# Side-chain edits in a minibinder against a bacterial DUF465 protein

A helical phenylalanine, flanked by charged and aliphatic side chains, distinguishes the binding site on the target, a bacterial DUF465 domain-containing protein. The starting design, an 85-residue minibinder, meets this site mainly through four strands. All structures and outcomes described here are computed, not measured.

Target sequence: MTTDSQLLKDQLLRTDHGFRQLAEQHHVLDTRLDQLSSQHILSEPEQLERITLKKRKLRLKHRMQHILRRHVDPPTA

Starting design: GGKAYVLIIGIKSVEEAERIIEEAFRKGASGLKVRVKGHRLSFDSILVEIDADFKSEEDGKERLKDVQRYLDANYPKYKVYSFFL

Predicted starting complex, target first:
């Protein structure tokens, strides 16, 4: 009983901190991608950056979706 | 299927988080009808799940930017992140 309560507490702390970090990182990537999308011409480094950021954003989206499925839509029935 | 979310940090009441998001859509999103459900992540962070009739995913993203802008202007003590997943 006590061990189960400690595990739940640890899980909630990890979920809040982890999701908050993912949300912040997602926002930073979105902002930079919006800036790049507003430019008429992208340099070669900027073109590579855009591709890299899109890949990172996709990974963040998947991780956020996994956390939300477990937290927002819990398996109670 | 994409769904809209707003993470509000620095707020303790789930009901208040739901109220200010509904207010933000009403004031900033041209009377868009929304349903919200708040989920507590910690003592001061609440994730608000948003169900609304967006015209498209792109429209939904733009509406979330309007909501974030409204909250930044009217509730500056909260840190707000919005996203479409």
């Amino acid at each position: 009983m006590t061990t189960d309560s400690q595990l739940l507490k640890d899980q909630l702390l990890r979920t809040d901190h982890g999701f908050r970090q993912l949300a912040e990182q997602h926002h930073v990537l979105d902002t930079r991608l919006d800036q790049l999308s507003s430019q008429h011409i992208l340099s070669e480094p900027e073109q590579l950056e855009r591709i890299t950021l899109k890949k990172r954003k996709l990974r963040l989206k998947h991780r956020m979706q996994h956390i939300l499925r477990r937290h927002v839509d819990p398996p109670t029935a | 299927g994409g769904k809209a979310y707003v993470l509000i940090i620095g707020i303790k009441s789930v009901e208040e988080a739901e109220r200010i998001i509904e207010e933000a859509f009403r004031k900033g999103a041209s009377g868009l009808k929304v349903r919200v459900k708040g989920h507590r992540l910690s003592f001061d962070s609440i994730l608000v799940e948003i169900d609304a009739d967006f015209k498209s995913e792109e429209d939904g993203k733009e509406r979330l930017k309007d909501v974030q802008r409204y909250l930044d202007a009217n509730y500056p003590k909260y840190k707000v992140y919005s996203f479409f997943l």

Each mutant is made from, and compared with, the working design, meaning the best design so far.

## D44F+F83V

In terms of predicted binding, D44F+F83V is a large step backward. Binder Phe83 originally rests against target Phe19 and Met64, while loop residue Asp44 only grazes Arg20. The mutant has no reliable pose. Valine may be too short to replace the ring, although the loop edit could also be responsible.

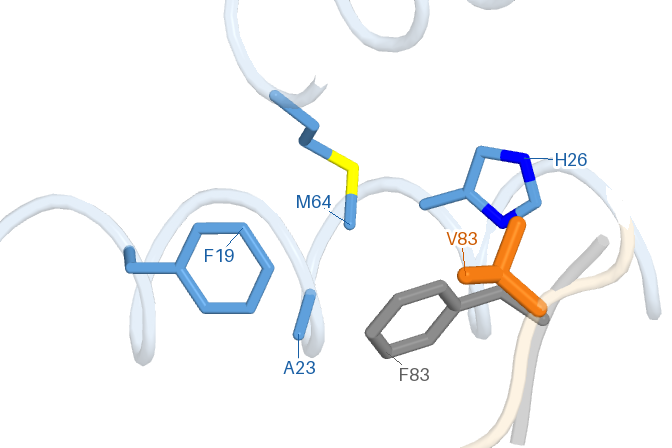
F83V overlaid on the earlier pose, with the old side chain gray, the new one orange, and target Phe19, Ala23, His26 and Met64 blue. Throughout, dashed lines are the polar contacts of just the one model drawn; the text follows the consensus of the predictions, so the two can differ.

## Y5I+L41H+S42R

Y5I+L41H+S42R is predicted to be a far worse binder. In the working design, Tyr5 meets target Leu68, Leu41 meets Asp16 and His71, and Ser42 also touches Asp16. Arginine might seem a natural partner for that aspartate, but no dependable complex emerges, and the three effects cannot be separated.

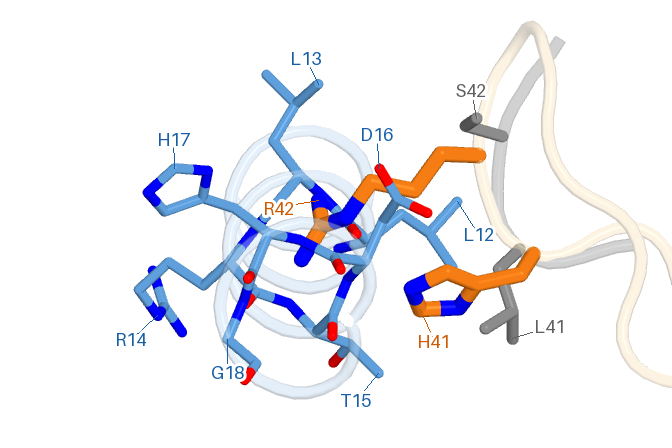
L41H and S42R on the earlier pose, beside target Leu12 through Gly18.

## Y5G+R40H+L85T

The modelled consequence of Y5G+R40H+L85T is a large loss in complex formation. Binder Tyr5 and Leu85 share target Leu68, and Leu85 also reaches Lys61 and Met64. Glycine and threonine plausibly uncover this largely nonpolar patch. Binder Arg40 bonds to His71 through backbone, which histidine could in principle preserve, but the mutant's placement is too uncertain to tell.

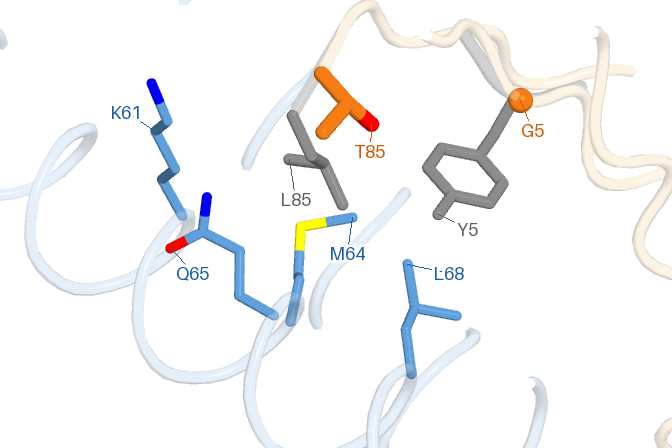
L85T and Y5G on the earlier pose, with target Lys61, Met64, Gln65 and Leu68.

## L41Y

L41Y is expected to lower affinity for the target. Leu41, on the binder's second strand, lies against target Asp16 and His71, and tyrosine alone is enough to leave the pose unresolved. A rigid, hydroxyl-bearing ring may fit poorly where an aliphatic chain sat.

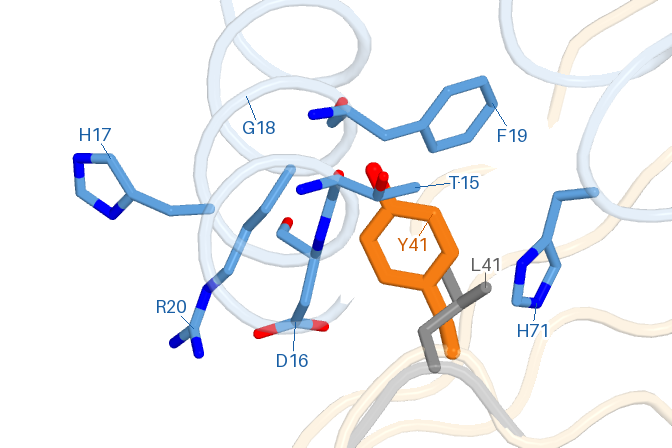
L41Y on the earlier pose, near target Asp16, Phe19 and His71.

## L7F+Y81D

In the L7F+Y81D mutant, predicted binding is far weaker than in the working design. Binder Leu7 contacts target Phe19 and Arg20, and Tyr81 lies across Ala23, Glu24 and His27. No new contacts can be trusted, but aspartate would replace a broad ring with a negative charge near Glu24, and phenylalanine may crowd Phe19.

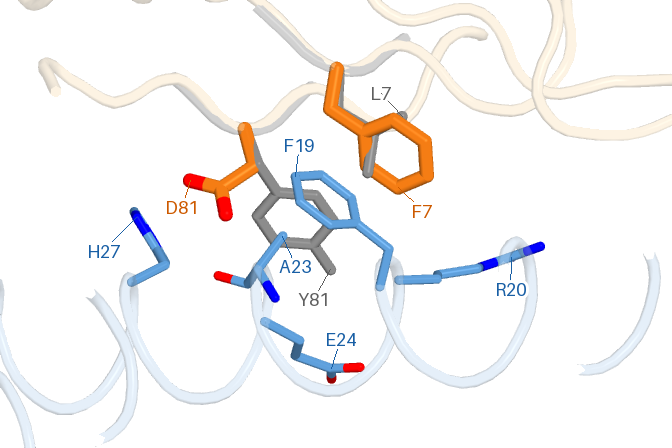
Y81D and L7F on the earlier pose, with target Phe19, Arg20, Ala23, Glu24 and His27.

## L41S+L85S

For computed binding, L41S+L85S is a major setback. The binder's Leu41 covers target Asp16 and His71, and its Leu85 covers Lys61, Met64 and Leu68. Small, polar serines presumably bury too little of these surfaces, and the mutant finds no convincing position.

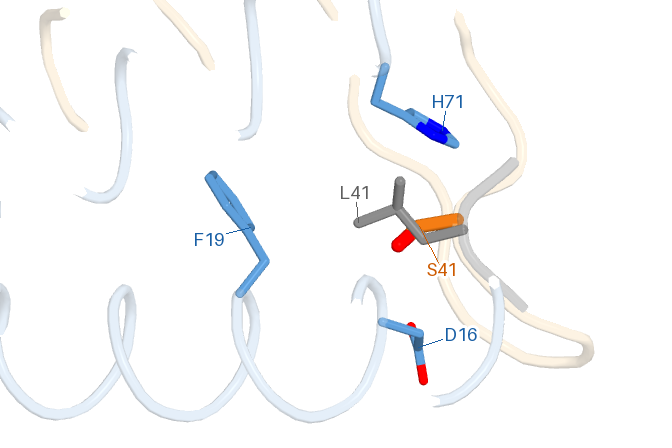
L41S on the earlier pose, with target Asp16, Phe19 and His71.

## I9K+H39K+F83I

I9K+H39K+F83I is modelled as a worse binder. Beforehand, binder Ile9 touches target Arg20, His39 touches Val72, and Phe83 touches Phe19 and Met64. Afterwards, the arrangement is uncertain. Lys9 could repel Arg20, and branched Ile83 may fill the ring's space badly.

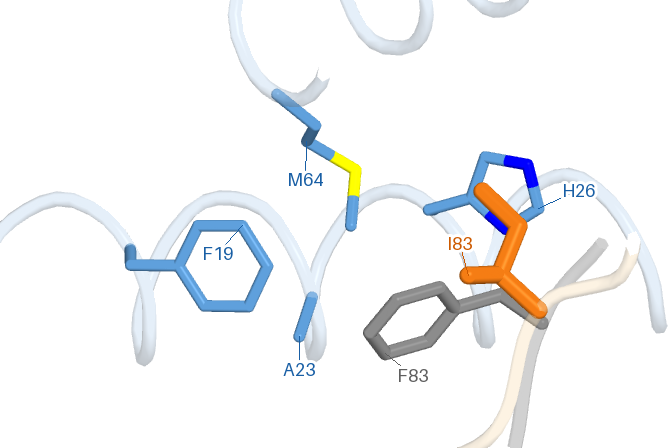
F83I on the earlier pose, with target Phe19, Ala23, His26 and Met64.

## H39R+L41M

H39R+L41M brings a predicted gain in complex formation. On the second strand, binder position 39 exchanges contact with target Val72 for a hydrogen bond to the Leu68 backbone. Met41 keeps His71 and meets Phe19 in place of Asp16, arguably a better partner for a flexible, nonpolar chain. Either edit could supply the gain, and both enter the working design.

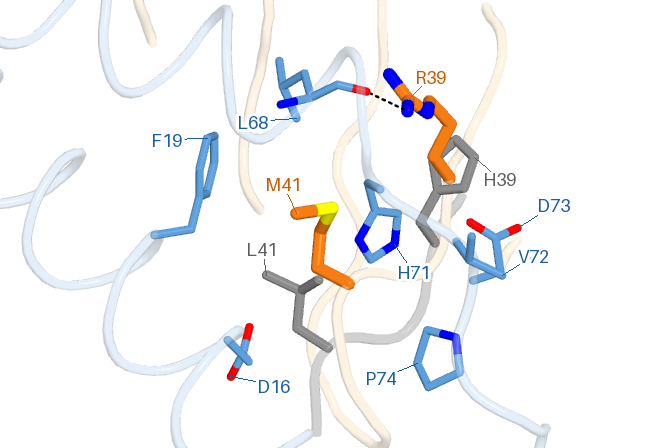
L41M and H39R with target Asp16, Phe19, Leu68, His71 and Val72.

## L85V

L85V is expected to lower affinity sharply. The binder's terminal leucine spans target Lys61, Met64 and Leu68, whereas valine yields no credible complex. Since valine is also nonpolar, the position seems to need reach and shape as well as hydrophobicity.

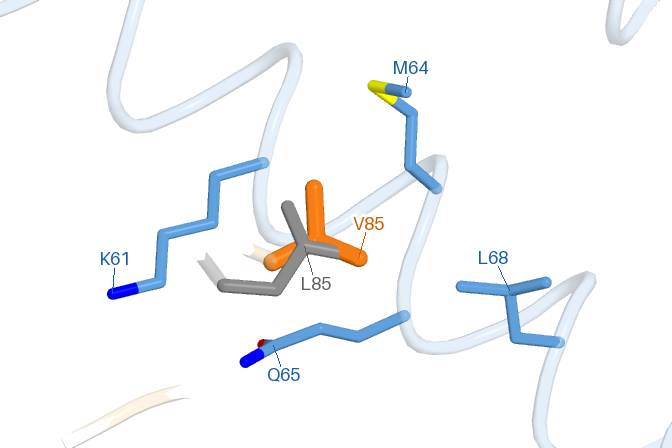
L85V with target Lys61, Met64, Gln65 and Leu68.

## R39Y

In the R39Y mutant, the modelled association is far weaker. Binder Arg39 donates a hydrogen bond to the backbone of target Leu68, and with tyrosine the pose becomes unreliable. A stiff ring probably cannot present a donor as the long, flexible arginine does.

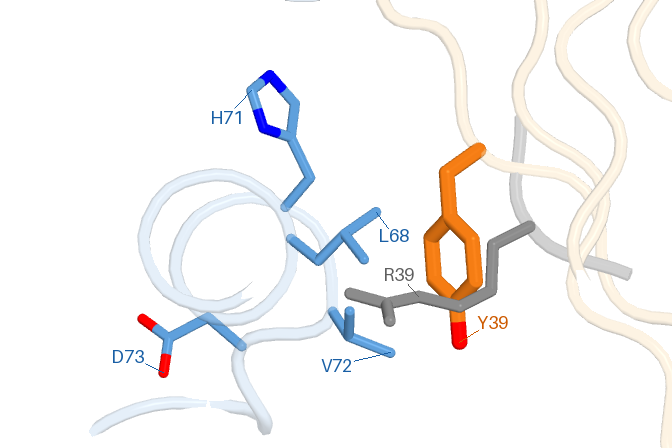
R39Y with target Leu68, His71, Val72 and Asp73.

## M41Q+Y81F

In terms of predicted binding, M41Q+Y81F falls far behind the working design. Glutamine adds polarity where binder Met41 meets target Phe19 and His71, while Phe81 lacks the hydroxyl of the tyrosine lying on Ala23, Glu24 and His27. Both edits roughly preserve size, so the absence of a settled pose hints that chemistry matters at one or both positions.

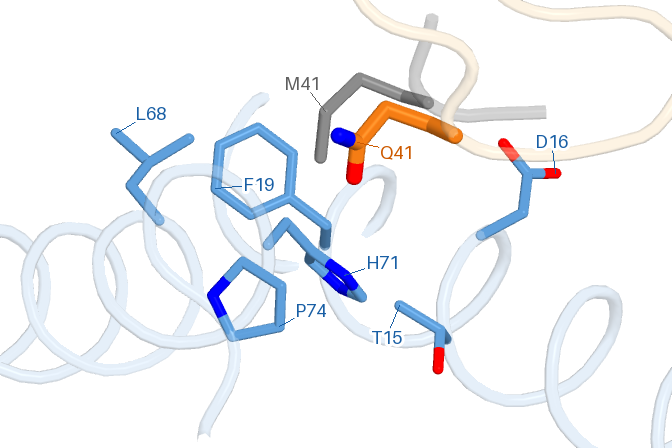
M41Q with target Asp16, Phe19, Leu68 and His71.

## K79R

K79R is predicted to give a better binder. Lys79, on the binder's fourth strand, has no lasting target contact, but arginine forms a salt bridge with Glu24. The charge is unchanged, so the benefit probably comes from the guanidinium group's reach and hydrogen-bonding geometry. The edit is carried forward.

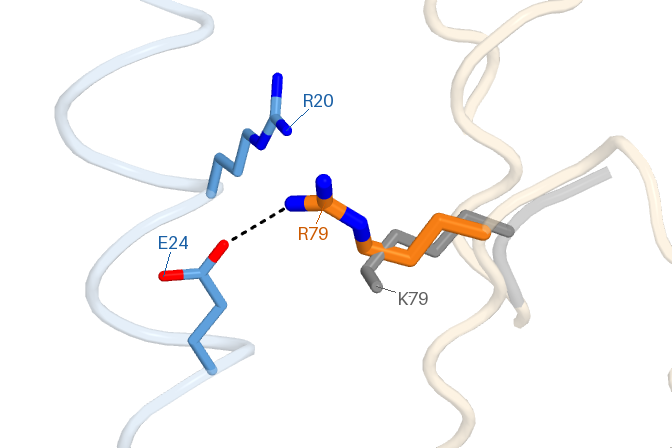
K79R with target Arg20 and Glu24.

## S42G+F83M

S42G+F83M makes essentially no difference to computed complex formation. Binder Gly42 gives up most of serine's contact with target Asp16. Met83 retains Met64 but trades Phe19 for Ala23, and binder Arg39 gains contact with His71. These shifts may be individually minor or may cancel. The working design stays unchanged.

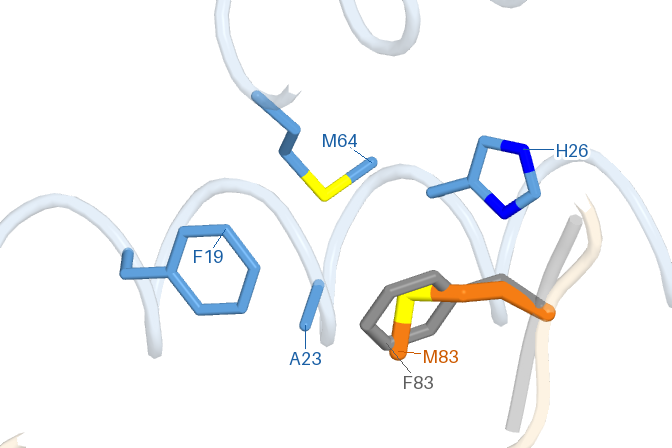
F83M with target Phe19, Ala23, His26 and Met64.

## F43Y+R79W

F43Y+R79W is expected to reduce affinity. Binder loop residue Phe43 leans on target Leu12, which the more polar tyrosine only brushes. Trp79 loses the Glu24 salt bridge and finds no stable partner. Both losses could contribute, and a new contact between binder Arg39 and His71 apparently does not compensate.

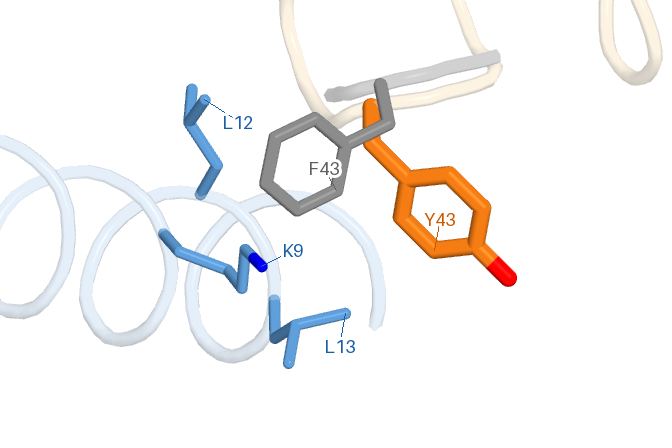
F43Y with target Lys9, Leu12 and Leu13.

## S42G+K61D+F84A

In the S42G+K61D+F84A mutant, predicted binding is stronger. The binder's Lys61, on its second helix, sits near target Lys57, and aspartate removes this like-charge pairing without making a steady contact itself. Gly42 loosens contact with target Asp16, position 84 skims target Lys61 instead of His26, and binder Leu85 gains Gln65. Relief of repulsion is a plausible cause, but is not tested alone. All three edits are kept.

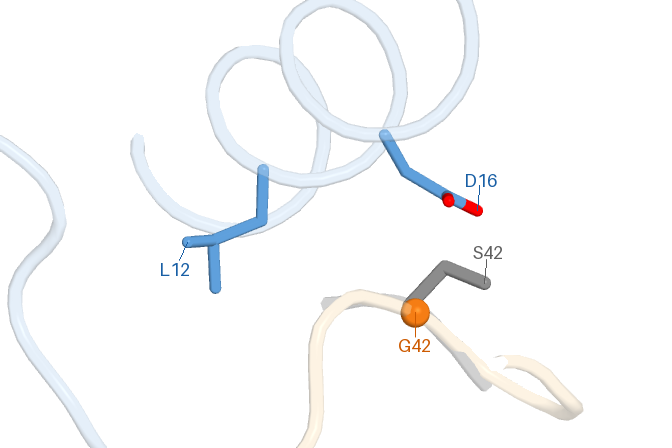
S42G with target Leu12 and Asp16.

## F43P+F83M

For modelled binding, F43P+F83M improves on the working design. Binder Phe43 by now only grazes target Asp16, whereas proline sits against nonpolar Leu13 and may stiffen the loop. Met83 keeps Met64 and exchanges Phe19 and His26 for Ala23. Against this, binder Asp44 approaches the like-charged Asp16, and Leu85 loses Gln65. F83M earlier belonged to a neutral pair, which points tentatively to proline, although the background differs. Both edits are retained.

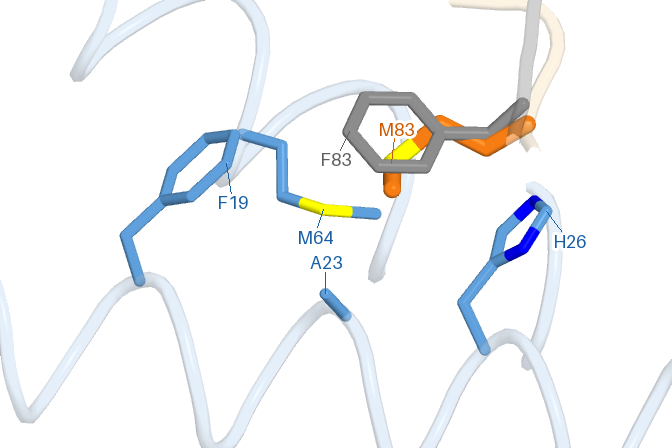
F83M among target Phe19, Ala23, His26 and Met64.

## The accumulated edits

The best design overall carries H39R+L41M+S42G+F43P+K61D+K79R+F83M+F84A. It is predicted to bind far better than the starting design, with a confidently modelled interface.

Final design: GGKAYVLIIGIKSVEEAERIIEEAFRKGASGLKVRVKGRRMGPDSILVEIDADFKSEEDGDERLKDVQRYLDANYPKYRVYSMAL

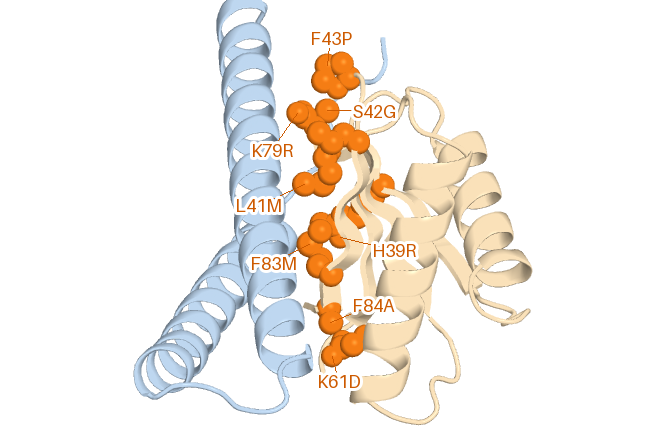
The whole final complex, with the target pale blue, the binder pale orange and side chains that differ from the start as orange spheres.

## What this target wants from a binder

The predictions favor a largely nonpolar strand surface over target Phe19, Met64 and Leu68, supplied by binder Tyr5, Leu7, Met41, Leu47, Met83 and Leu85. Position 41 appears to suit methionine or leucine, position 83 methionine or phenylalanine, and position 85 the full reach of leucine. Binder Tyr81 extends this surface across target Ala23, Glu24 and His27, and Pro43 adds a contact with Leu13.

Around this core, the predictions favor arginine at binder position 39, hydrogen-bonded to target His71 and the Leu68 backbone. They also favor arginine at 79, although in the final model it lies near target Arg20 and its Glu24 salt bridge is no longer evident. Binder Ser45 bonds to target Asp16 and Lys65 pairs with Asp34, but neither is tested by an edit.

The clearest things to avoid are tyrosine at binder positions 39 or 41 and valine at 85, each of which lowers predicted binding on its own. Combined edits argue more tentatively against polar residues at 41 or 85, β-branched residues at 83, replacement of Tyr5 or Tyr81, and lysine facing target Arg20 or Lys57.